Designing a minibinder for a Pseudomonas ParB N-terminal domain-containing protein

The target, a ParB N-terminal domain-containing protein from Pseudomonas: MAFDWASLSPADLRDEASMFRHDNDDGSDCYFDAEAADWQLQVIDPNTVDAFSDVEGAKDWLRDELSSLRASGLENRAAGYEQMIQDGIEDPVIIGASERRLALWDGWHRTAIAMVRGEQLLAIVGTKVAASPAPKTGAEEVPFLSTASGDTARPA

The starting design: STLEAMIKRQVKIVKDVIQEPNVDPEAKKQLEEKKDILENTPVTSEEFKEIRKQMHELMKPYYRH

A model of the two together, with the target as the first chain:
């Protein structure tokens, strides 16, 4: 049974994202303390993520990545991404957002796969809080696209 | 509960990693021990976060994030 990401509170989403804060940190203002941000599950267009220039770039990168994984003996990982290409993506990517940029904290493979599939991408998105005391009233979440469940996708 | 679901997901991830043929034997042993804790011992949210962080570091060479 696939994990129900929509059941997570903002605090749970923050905790998930905090594991990946430093994995791909590029020194930009899209990388901040998870505690300093509001976290929300969103459905996004993968082409808006600052990762791959276009679908052909994502395809080439995936092909090279799968070949590299197999050459390194990581067959189960490669098979898992191939399954994801065929069946879809279940696990959200992790994104730090600034005013004009969506940067990946984690999920390069899933972003590329979503681009190749021509599908929207589930994401845990953080936006830095400007020190507002505004109460969190459980802002209405937009219903998320329910994609096929049961994928064994792994954290990248 | 949400915590129980998160633990179940983490256990599944670890099971998949330890099946890789090239996993360092010591990393595999530690991952199995921590997985057994999660499966057999009630843990708090804070204990789970710490165990999960430890598992993440052990799995890093085998999974990119």

Every structure and outcome here comes from computed predictions of the interface, and no affinity is measured.

1. The first variant makes the swaps R9E, R52L and R64Y. In the binder, Arg9 rests on target Phe3 and Trp5 and forms salt bridges with Glu16 and Asp91. Arg52 pairs with target Glu16 and touches Met19, and Arg64 lies against target Arg77. Predicted affinity falls steeply. No reliable pose emerges, though placing a glutamate beside two target acids is a plausible cause.

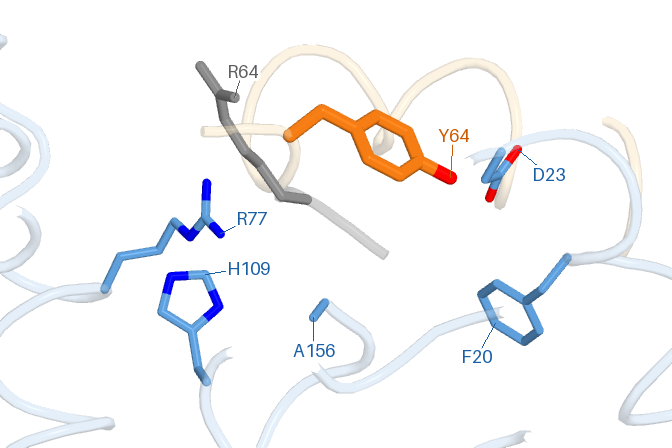
R64Y near target Phe20, Asp23 and Arg77, with the variant laid onto the earlier pose, the old side chain gray, the new one orange and target residues blue. In every panel, a dashed line is a polar contact in that particular model; some don't hold up in repeat predictions, and the text doesn't count them.

2. Next come E20H, R52Y and H65I. Binder Glu20, in a loop, touches target Asn76 and hydrogen-bonds to the Arg77 backbone. Arg52 pairs with target Glu16, and the terminal His65 grazes target Phe20, Asp106 and Gly107. Again predicted affinity falls sharply. The complex cannot be placed with confidence, and lost polar contacts at positions 20 and 52 may contribute.

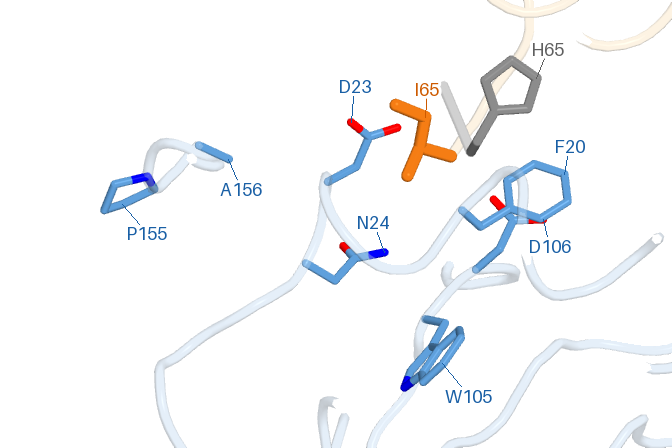
H65I beside target Phe20, Asp23 and Asp106.

3. This variant combines T2V, Y63S and R64L. Binder Thr2 brushes target Ser7, Leu8 and Asp12, while Tyr63 skims target Arg77 and Arg64 leans on it. Predicted affinity rises greatly, making this the best design so far. Leu64 nestles against target Arg77, Gly80 and Tyr81, the Ser63 backbone bonds to Arg77, and Val2 stays peripheral. Binder His65 also gains a hydrogen bond to target Asp106. Leucine probably suits this largely nonpolar patch better than a positive charge beside Arg77, although the swaps share the credit.

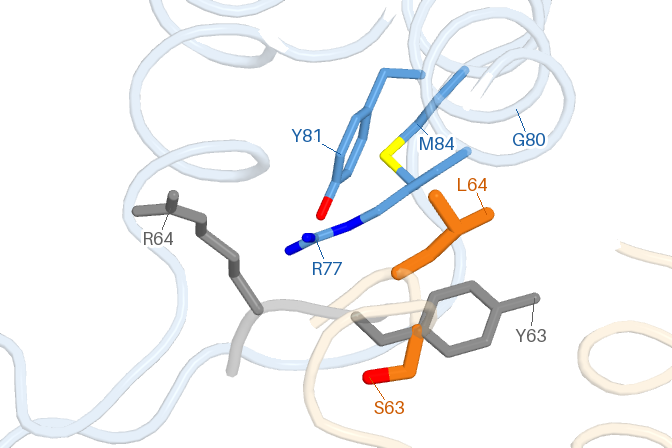
R64L and Y63S at target Arg77, Gly80, Tyr81 and Met84, with the old binder laid onto the new pose.

4. The swaps are R9H, D16N and V23I. Binder Arg9 contacts target Phe3, Trp5 and Asp91, whereas Asp16 and Val23 have no lasting partners. Predicted affinity rises, and all three swaps join the best design so far. His9 keeps the aromatic contacts without the salt bridge, and Ile23 stays clear of the target. Asn16 bonds to target Asn76 through side chain and backbone, which may outweigh binder Gln19 losing its bond there.

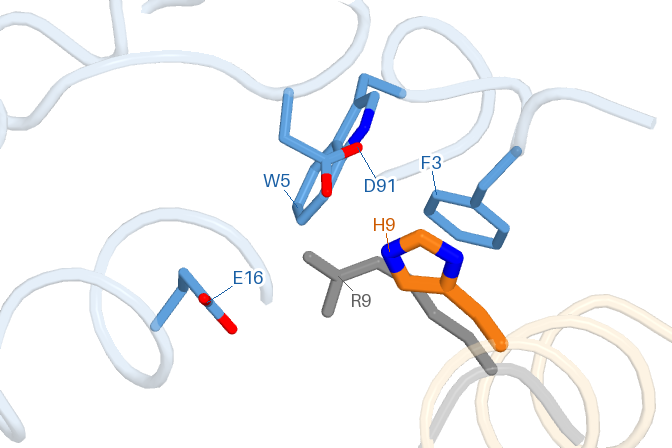
R9H with target Phe3, Trp5, Glu16 and Asp91.

5. Here R52L accompanies K60D and H65K. Binder Arg52 contacts target Glu16 and Met19, and Lys60 grazes target Arg77. His65 touches target Phe20 and bonds to Asp106 and Tyr81. Predicted affinity holds about level, so the swaps are not kept. Leu52 retains Met19, Asp60 has no steady partner, and Lys65 touches target His109 while its backbone bonds to Tyr81 and Arg110. The salt bridge at position 52 looks dispensable, unless these new contacts mask its loss.

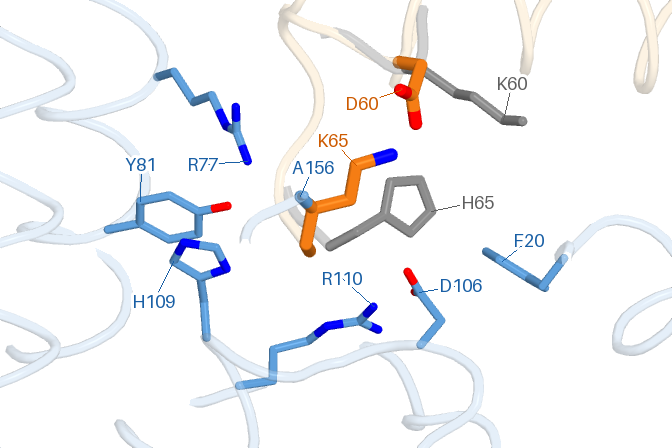
H65K and K60D near target Tyr81, Asp106, His109 and Arg110.

6. Now the swaps are A5R, N22L and R52Y. Binder Ala5 sits on target Phe3, Asn22 bonds to the backbone of target Gly73, and Arg52 contacts target Glu16 and Met19. A large fall in predicted affinity follows. Arg5 trades Phe3 for a bond to target Ser7, Leu22 only touches Gly73, and Tyr52 contacts both former partners. Binder Asn16 and Glu20 also lose bonds to target Asn76 and Glu75, so a loosened hold on that stretch may be responsible.

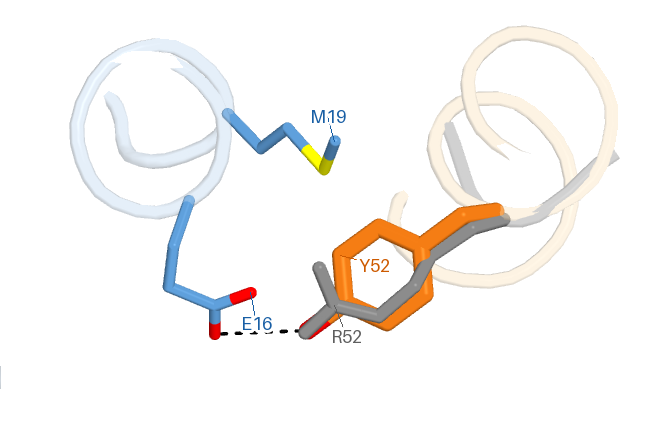
R52Y against target Glu16 and Met19.

7. This variant carries K12R, E20R and L64A. Binder Lys12 bonds to the backbone of target Met1, and Glu20 to that of target Glu75, Asn76 and Arg77. Leu64 covers target Arg77, Gly80, Tyr81 and Met84. Predicted affinity falls a long way, and no dependable pose remains. A carboxylate can accept hydrogen bonds from backbone NH groups at the start of a helix, which arginine's side chain cannot, and alanine probably leaves the leucine's patch underfilled.

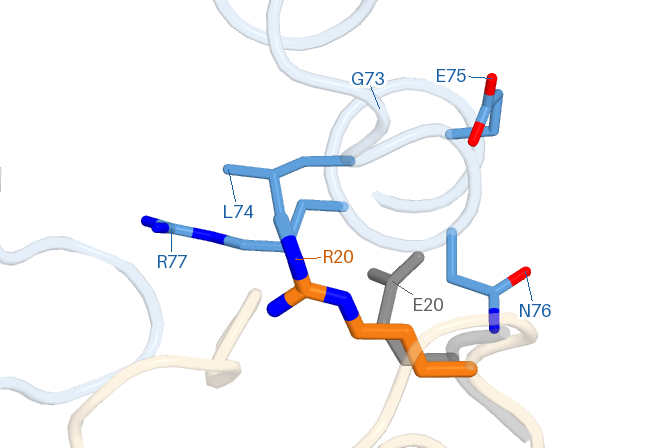
E20R beside the target stretch from Gly73 to Arg77.

8. P21S, P61L and Y62F come together. Binder Pro21 brushes target Asn76, the Pro61 backbone bonds to target Arg77, and Tyr62 rests on target Leu74. The result is a steep fall in predicted affinity. Ser21 bonds to target Gly73 while binder Asn22 loses that bond, and neither Leu61 nor Phe62 keeps a steady contact. Removing two rigid prolines may reshape the segments that meet the target.

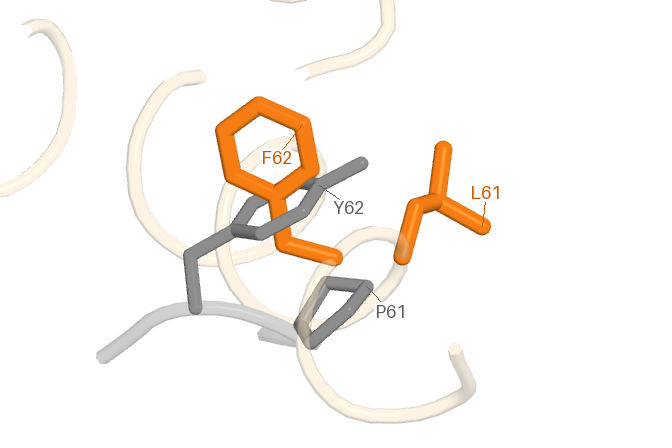
Y62F and P61L, with the old binder laid onto the new pose and no target residue close enough to draw.

9. The next swaps are N16V, R52Y and Y62D. Binder Asn16 bonds to target Asn76, Arg52 contacts target Glu16 and Met19, and Tyr62 lies on target Leu74. Predicted affinity falls heavily. Without a trustworthy pose the cause is uncertain, but aspartate is a poor partner for leucine, and every variant with Tyr52 has fared badly.

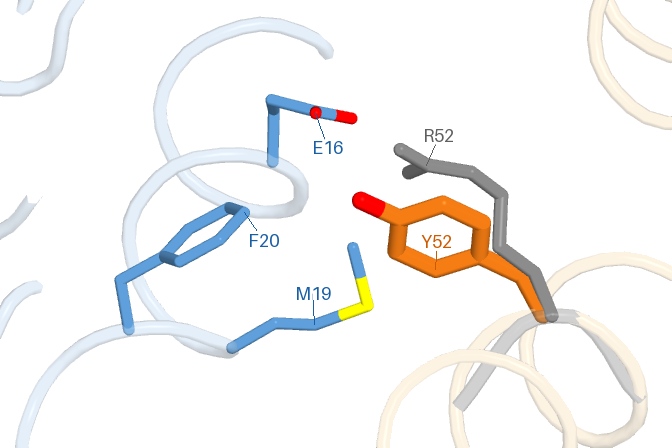
R52Y near target Glu16, Met19 and Phe20, with the variant laid onto the earlier pose.

10. This variant introduces R52M, P61Y and S63E. Binder Arg52 contacts target Glu16 and Met19, while Pro61 and Ser63 bond through their backbones to target Arg77, and Ser63 also to Tyr81. There is a large fall in predicted affinity. Met52 keeps only Met19, Glu63 keeps only Arg77, and Tyr61 has no steady partner. The unchanged binder Tyr62 and Leu64 lose target Leu74 and Arg77 respectively, suggesting that Pro61 helps position the tail.

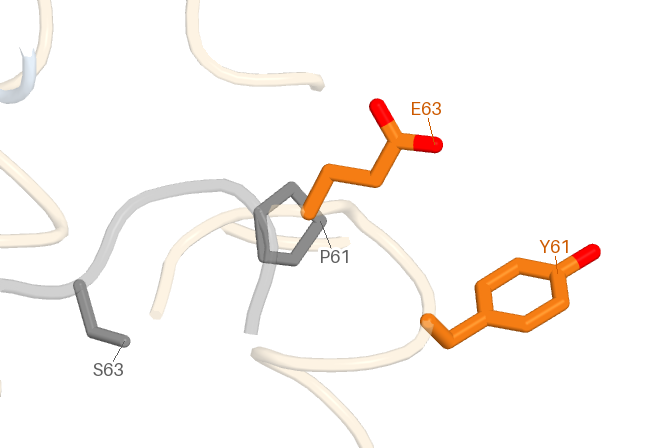
S63E and P61Y, with the old binder laid onto the new pose and no target residue within drawing distance.

11. The swaps Q19K, K53F and K60Y replace binder residues that only graze target Asn76, Met19 and Arg77, respectively. Predicted affinity rises, and this becomes the best design so far. Phe53 settles against target Met19, Lys19 still only brushes Asn76, and Tyr60 skims target Asp23 and Asp106. Binder His65 adds a backbone bond to target Gly107. Nonpolar contact between the new ring and methionine is a likely contributor, though it is not tested alone.

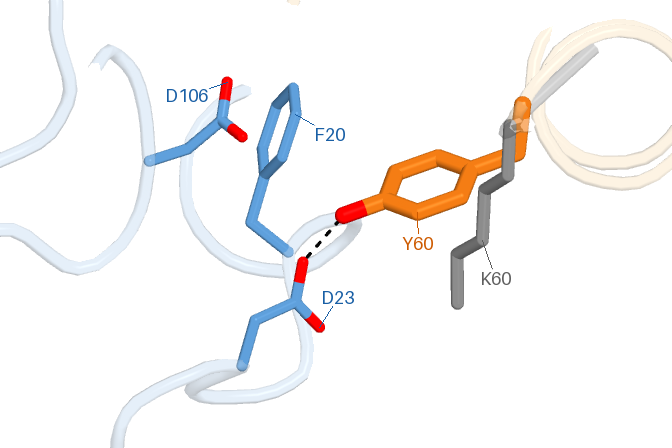
K60Y near target Phe20, Asp23 and Asp106.

12. Y60K is combined with Y62S and H65F. Binder Tyr60 skims target Asp23 and Asp106, and Tyr62 rests on target Leu74. His65 bonds to target Arg77 and Asp106 and, through its backbone, to Tyr81, Gly107 and Arg110. Predicted affinity falls drastically, leaving no credible pose. Earlier designs accommodate Lys60, so suspicion rests on serine's small size and phenylalanine's lack of polar groups.

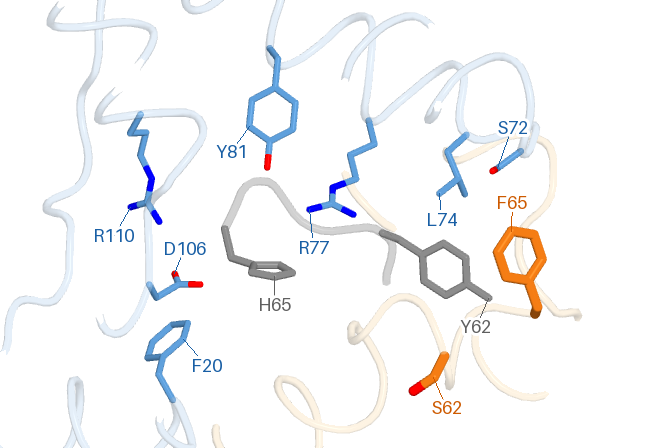
H65F and Y62S near target Leu74, Arg77 and Asp106, with the variant laid onto the earlier pose.

13. Here the swaps are V2L, E20I and L64G. Binder Val2 brushes target Ser7 and Leu8, Glu20 grips the target backbone from Glu75 to Arg77, and Leu64 covers the patch around target Tyr81. Predicted affinity falls sharply, with no reliable pose. As in variant 7, both the carboxylate and the leucine are gone, and either loss could be decisive.

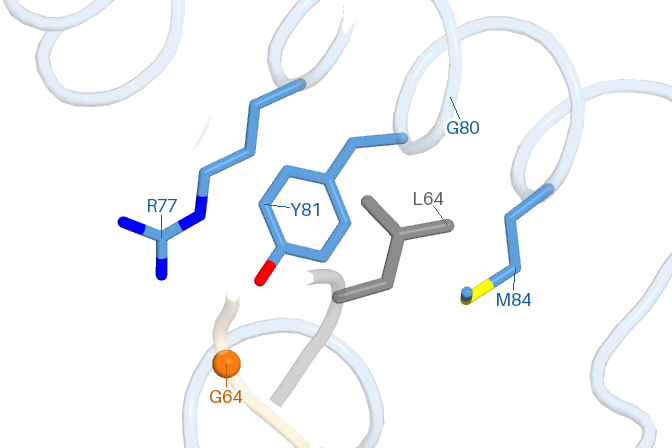
L64G at target Arg77, Gly80, Tyr81 and Met84, with the variant laid onto the earlier pose.

14. This variant makes E57Q, S63A and L64P. Binder Glu57 has no steady partner, the Ser63 backbone bonds to target Arg77, and Leu64 spans target Arg77, Gly80, Tyr81 and Met84. Predicted affinity falls. Gln57 stays out of contact and Ala63 keeps the backbone bond, but Pro64 reaches only Tyr81 and Met84. That reduced coverage is the likeliest reason.

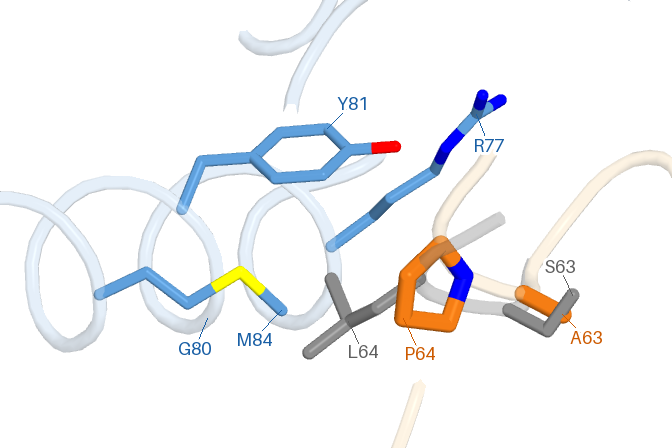
L64P and S63A at target Arg77, Gly80, Tyr81 and Met84.

15. Next are K49L, F53H and P61L. Binder Lys49 forms a salt bridge with target Asp15, Phe53 rests on target Met19, and the Pro61 backbone bonds to target Arg77. The variant shows a large fall in predicted affinity. Leu49 touches Asp15 without pairing charges, His53 only grazes Met19, and Leu61 loses contact. Binder Tyr62 and Leu64 also shed contacts, again pointing to a structural role for the proline.

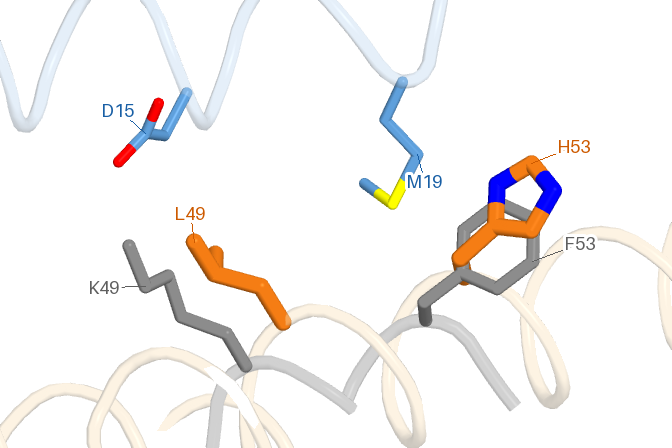
K49L and F53H facing target Asp15 and Met19.

16. The swaps are N16D, R52E and F53M. The backbone of binder Asn16 bonds to target Asn76, Arg52 pairs with target Glu16, and both Arg52 and Phe53 touch target Met19. Predicted affinity is essentially unchanged, and the best design so far stands. Asp16 keeps the backbone bond, and Glu52 and Met53 both retain Met19. Glu52 brings a like charge close to target Glu16, perhaps offset by a new salt bridge from binder Lys49 to target Asp12.

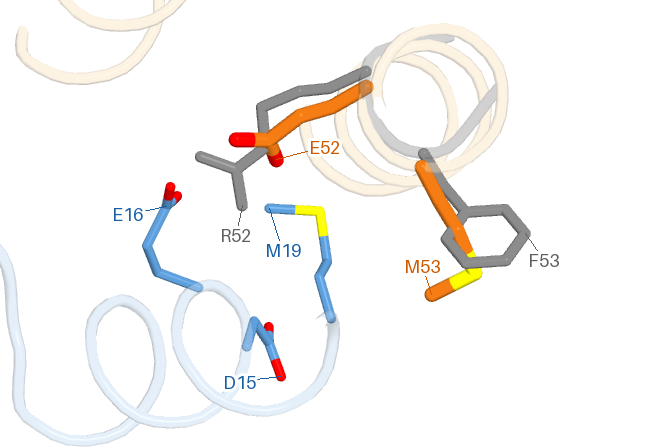
R52E and F53M beside target Asp15, Glu16 and Met19.

17. R52M joins S63R and H65F. Binder Arg52 contacts target Glu16 and Met19, the Ser63 backbone bonds to target Arg77, and the His65 side chain bonds to target Arg77 and Asp106. This time predicted affinity falls. Met52 keeps Met19, Arg63 keeps its backbone bond, and both Arg63 and Phe65 touch target Phe20. Phe65 still makes backbone bonds, but its ring cannot replace histidine's polar contacts, which may explain part of the decline.

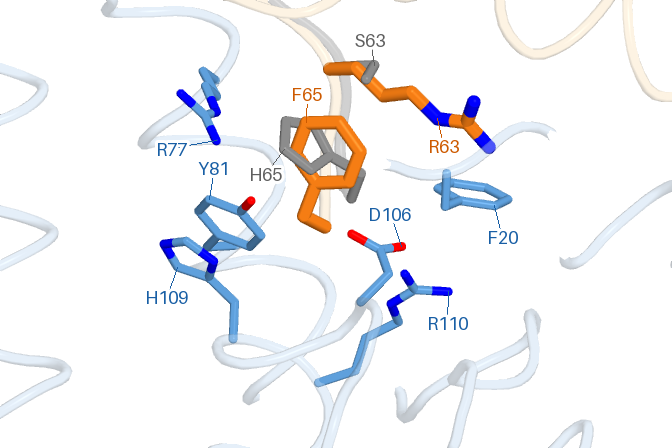
H65F and S63R near target Phe20, Arg77 and Asp106.

18. This variant carries M6R, R52Q and S63Y. Binder Met6 lies on target Phe3 and Leu8, Arg52 contacts target Glu16 and Met19, and the Ser63 backbone bonds to target Arg77. Predicted affinity stays about the same, so nothing is carried forward. Arg6 keeps its nonpolar contacts and adds salt bridges to target Asp12 and Glu16, while Gln52 hydrogen-bonds to Glu16. Tyr63 keeps the backbone bond and touches target Phe20. Its harmless return suggests that Leu64 matters more than Ser63 in variant 3.

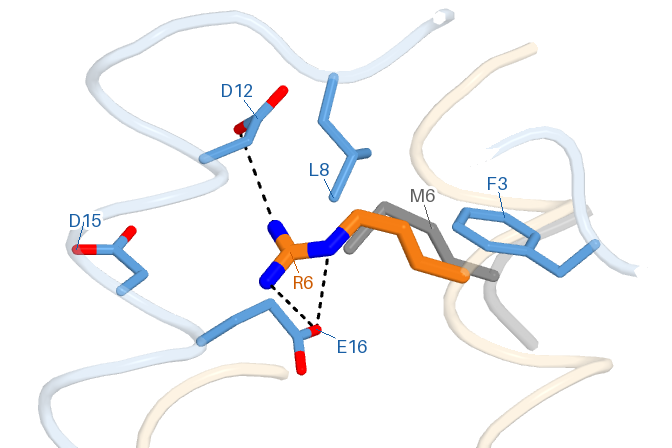
M6R among target Phe3, Leu8, Asp12 and Glu16.

The best design overall is variant 11, with predicted affinity far above the start and a confidently modelled interface. It carries T2V, R9H, D16N, Q19K, V23I, K53F, K60Y, Y63S and R64L.

Its sequence: SVLEAMIKHQVKIVKNVIKEPNIDPEAKKQLEEKKDILENTPVTSEEFKEIRFQMHELMYPYSLH

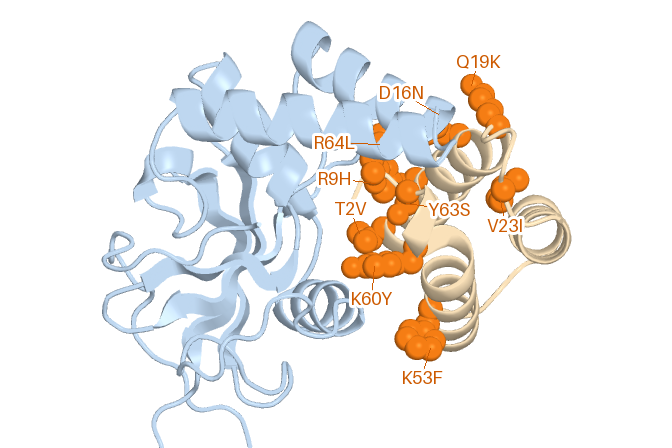
The final complex, with the target pale blue, the binder pale orange and side chains that differ from the start as orange spheres.

Because the swaps come in groups, the lessons for single positions are inferences. The predictions favor a firm hold on the target from Gly73 to Met84. Binder Glu20 supplies a carboxylate for the backbone of target Glu75 to Arg77, and Asn22 a polar amide for target Gly73. In the binder's tail, they favor rigid Pro61, Tyr62 against target Leu74, leucine at 64 to cover the patch around target Tyr81, and a polar residue at 65, histidine or lysine, near target Asp106 and Arg110.

Elsewhere, the predictions favor a nonpolar residue at binder position 53, phenylalanine or methionine, against target Met19, with Lys49 paired to target Asp15. Binder Ala5, Met6 and His9 cover target Phe3. Positions 52 and 63 accept varied side chains, and added salt bridges do not reliably raise predicted affinity. The changes to avoid are replacing binder Glu20, Pro61 or Tyr62, shrinking Leu64, and placing an acid at 9, tyrosine at 52 or a nonpolar side chain at 65.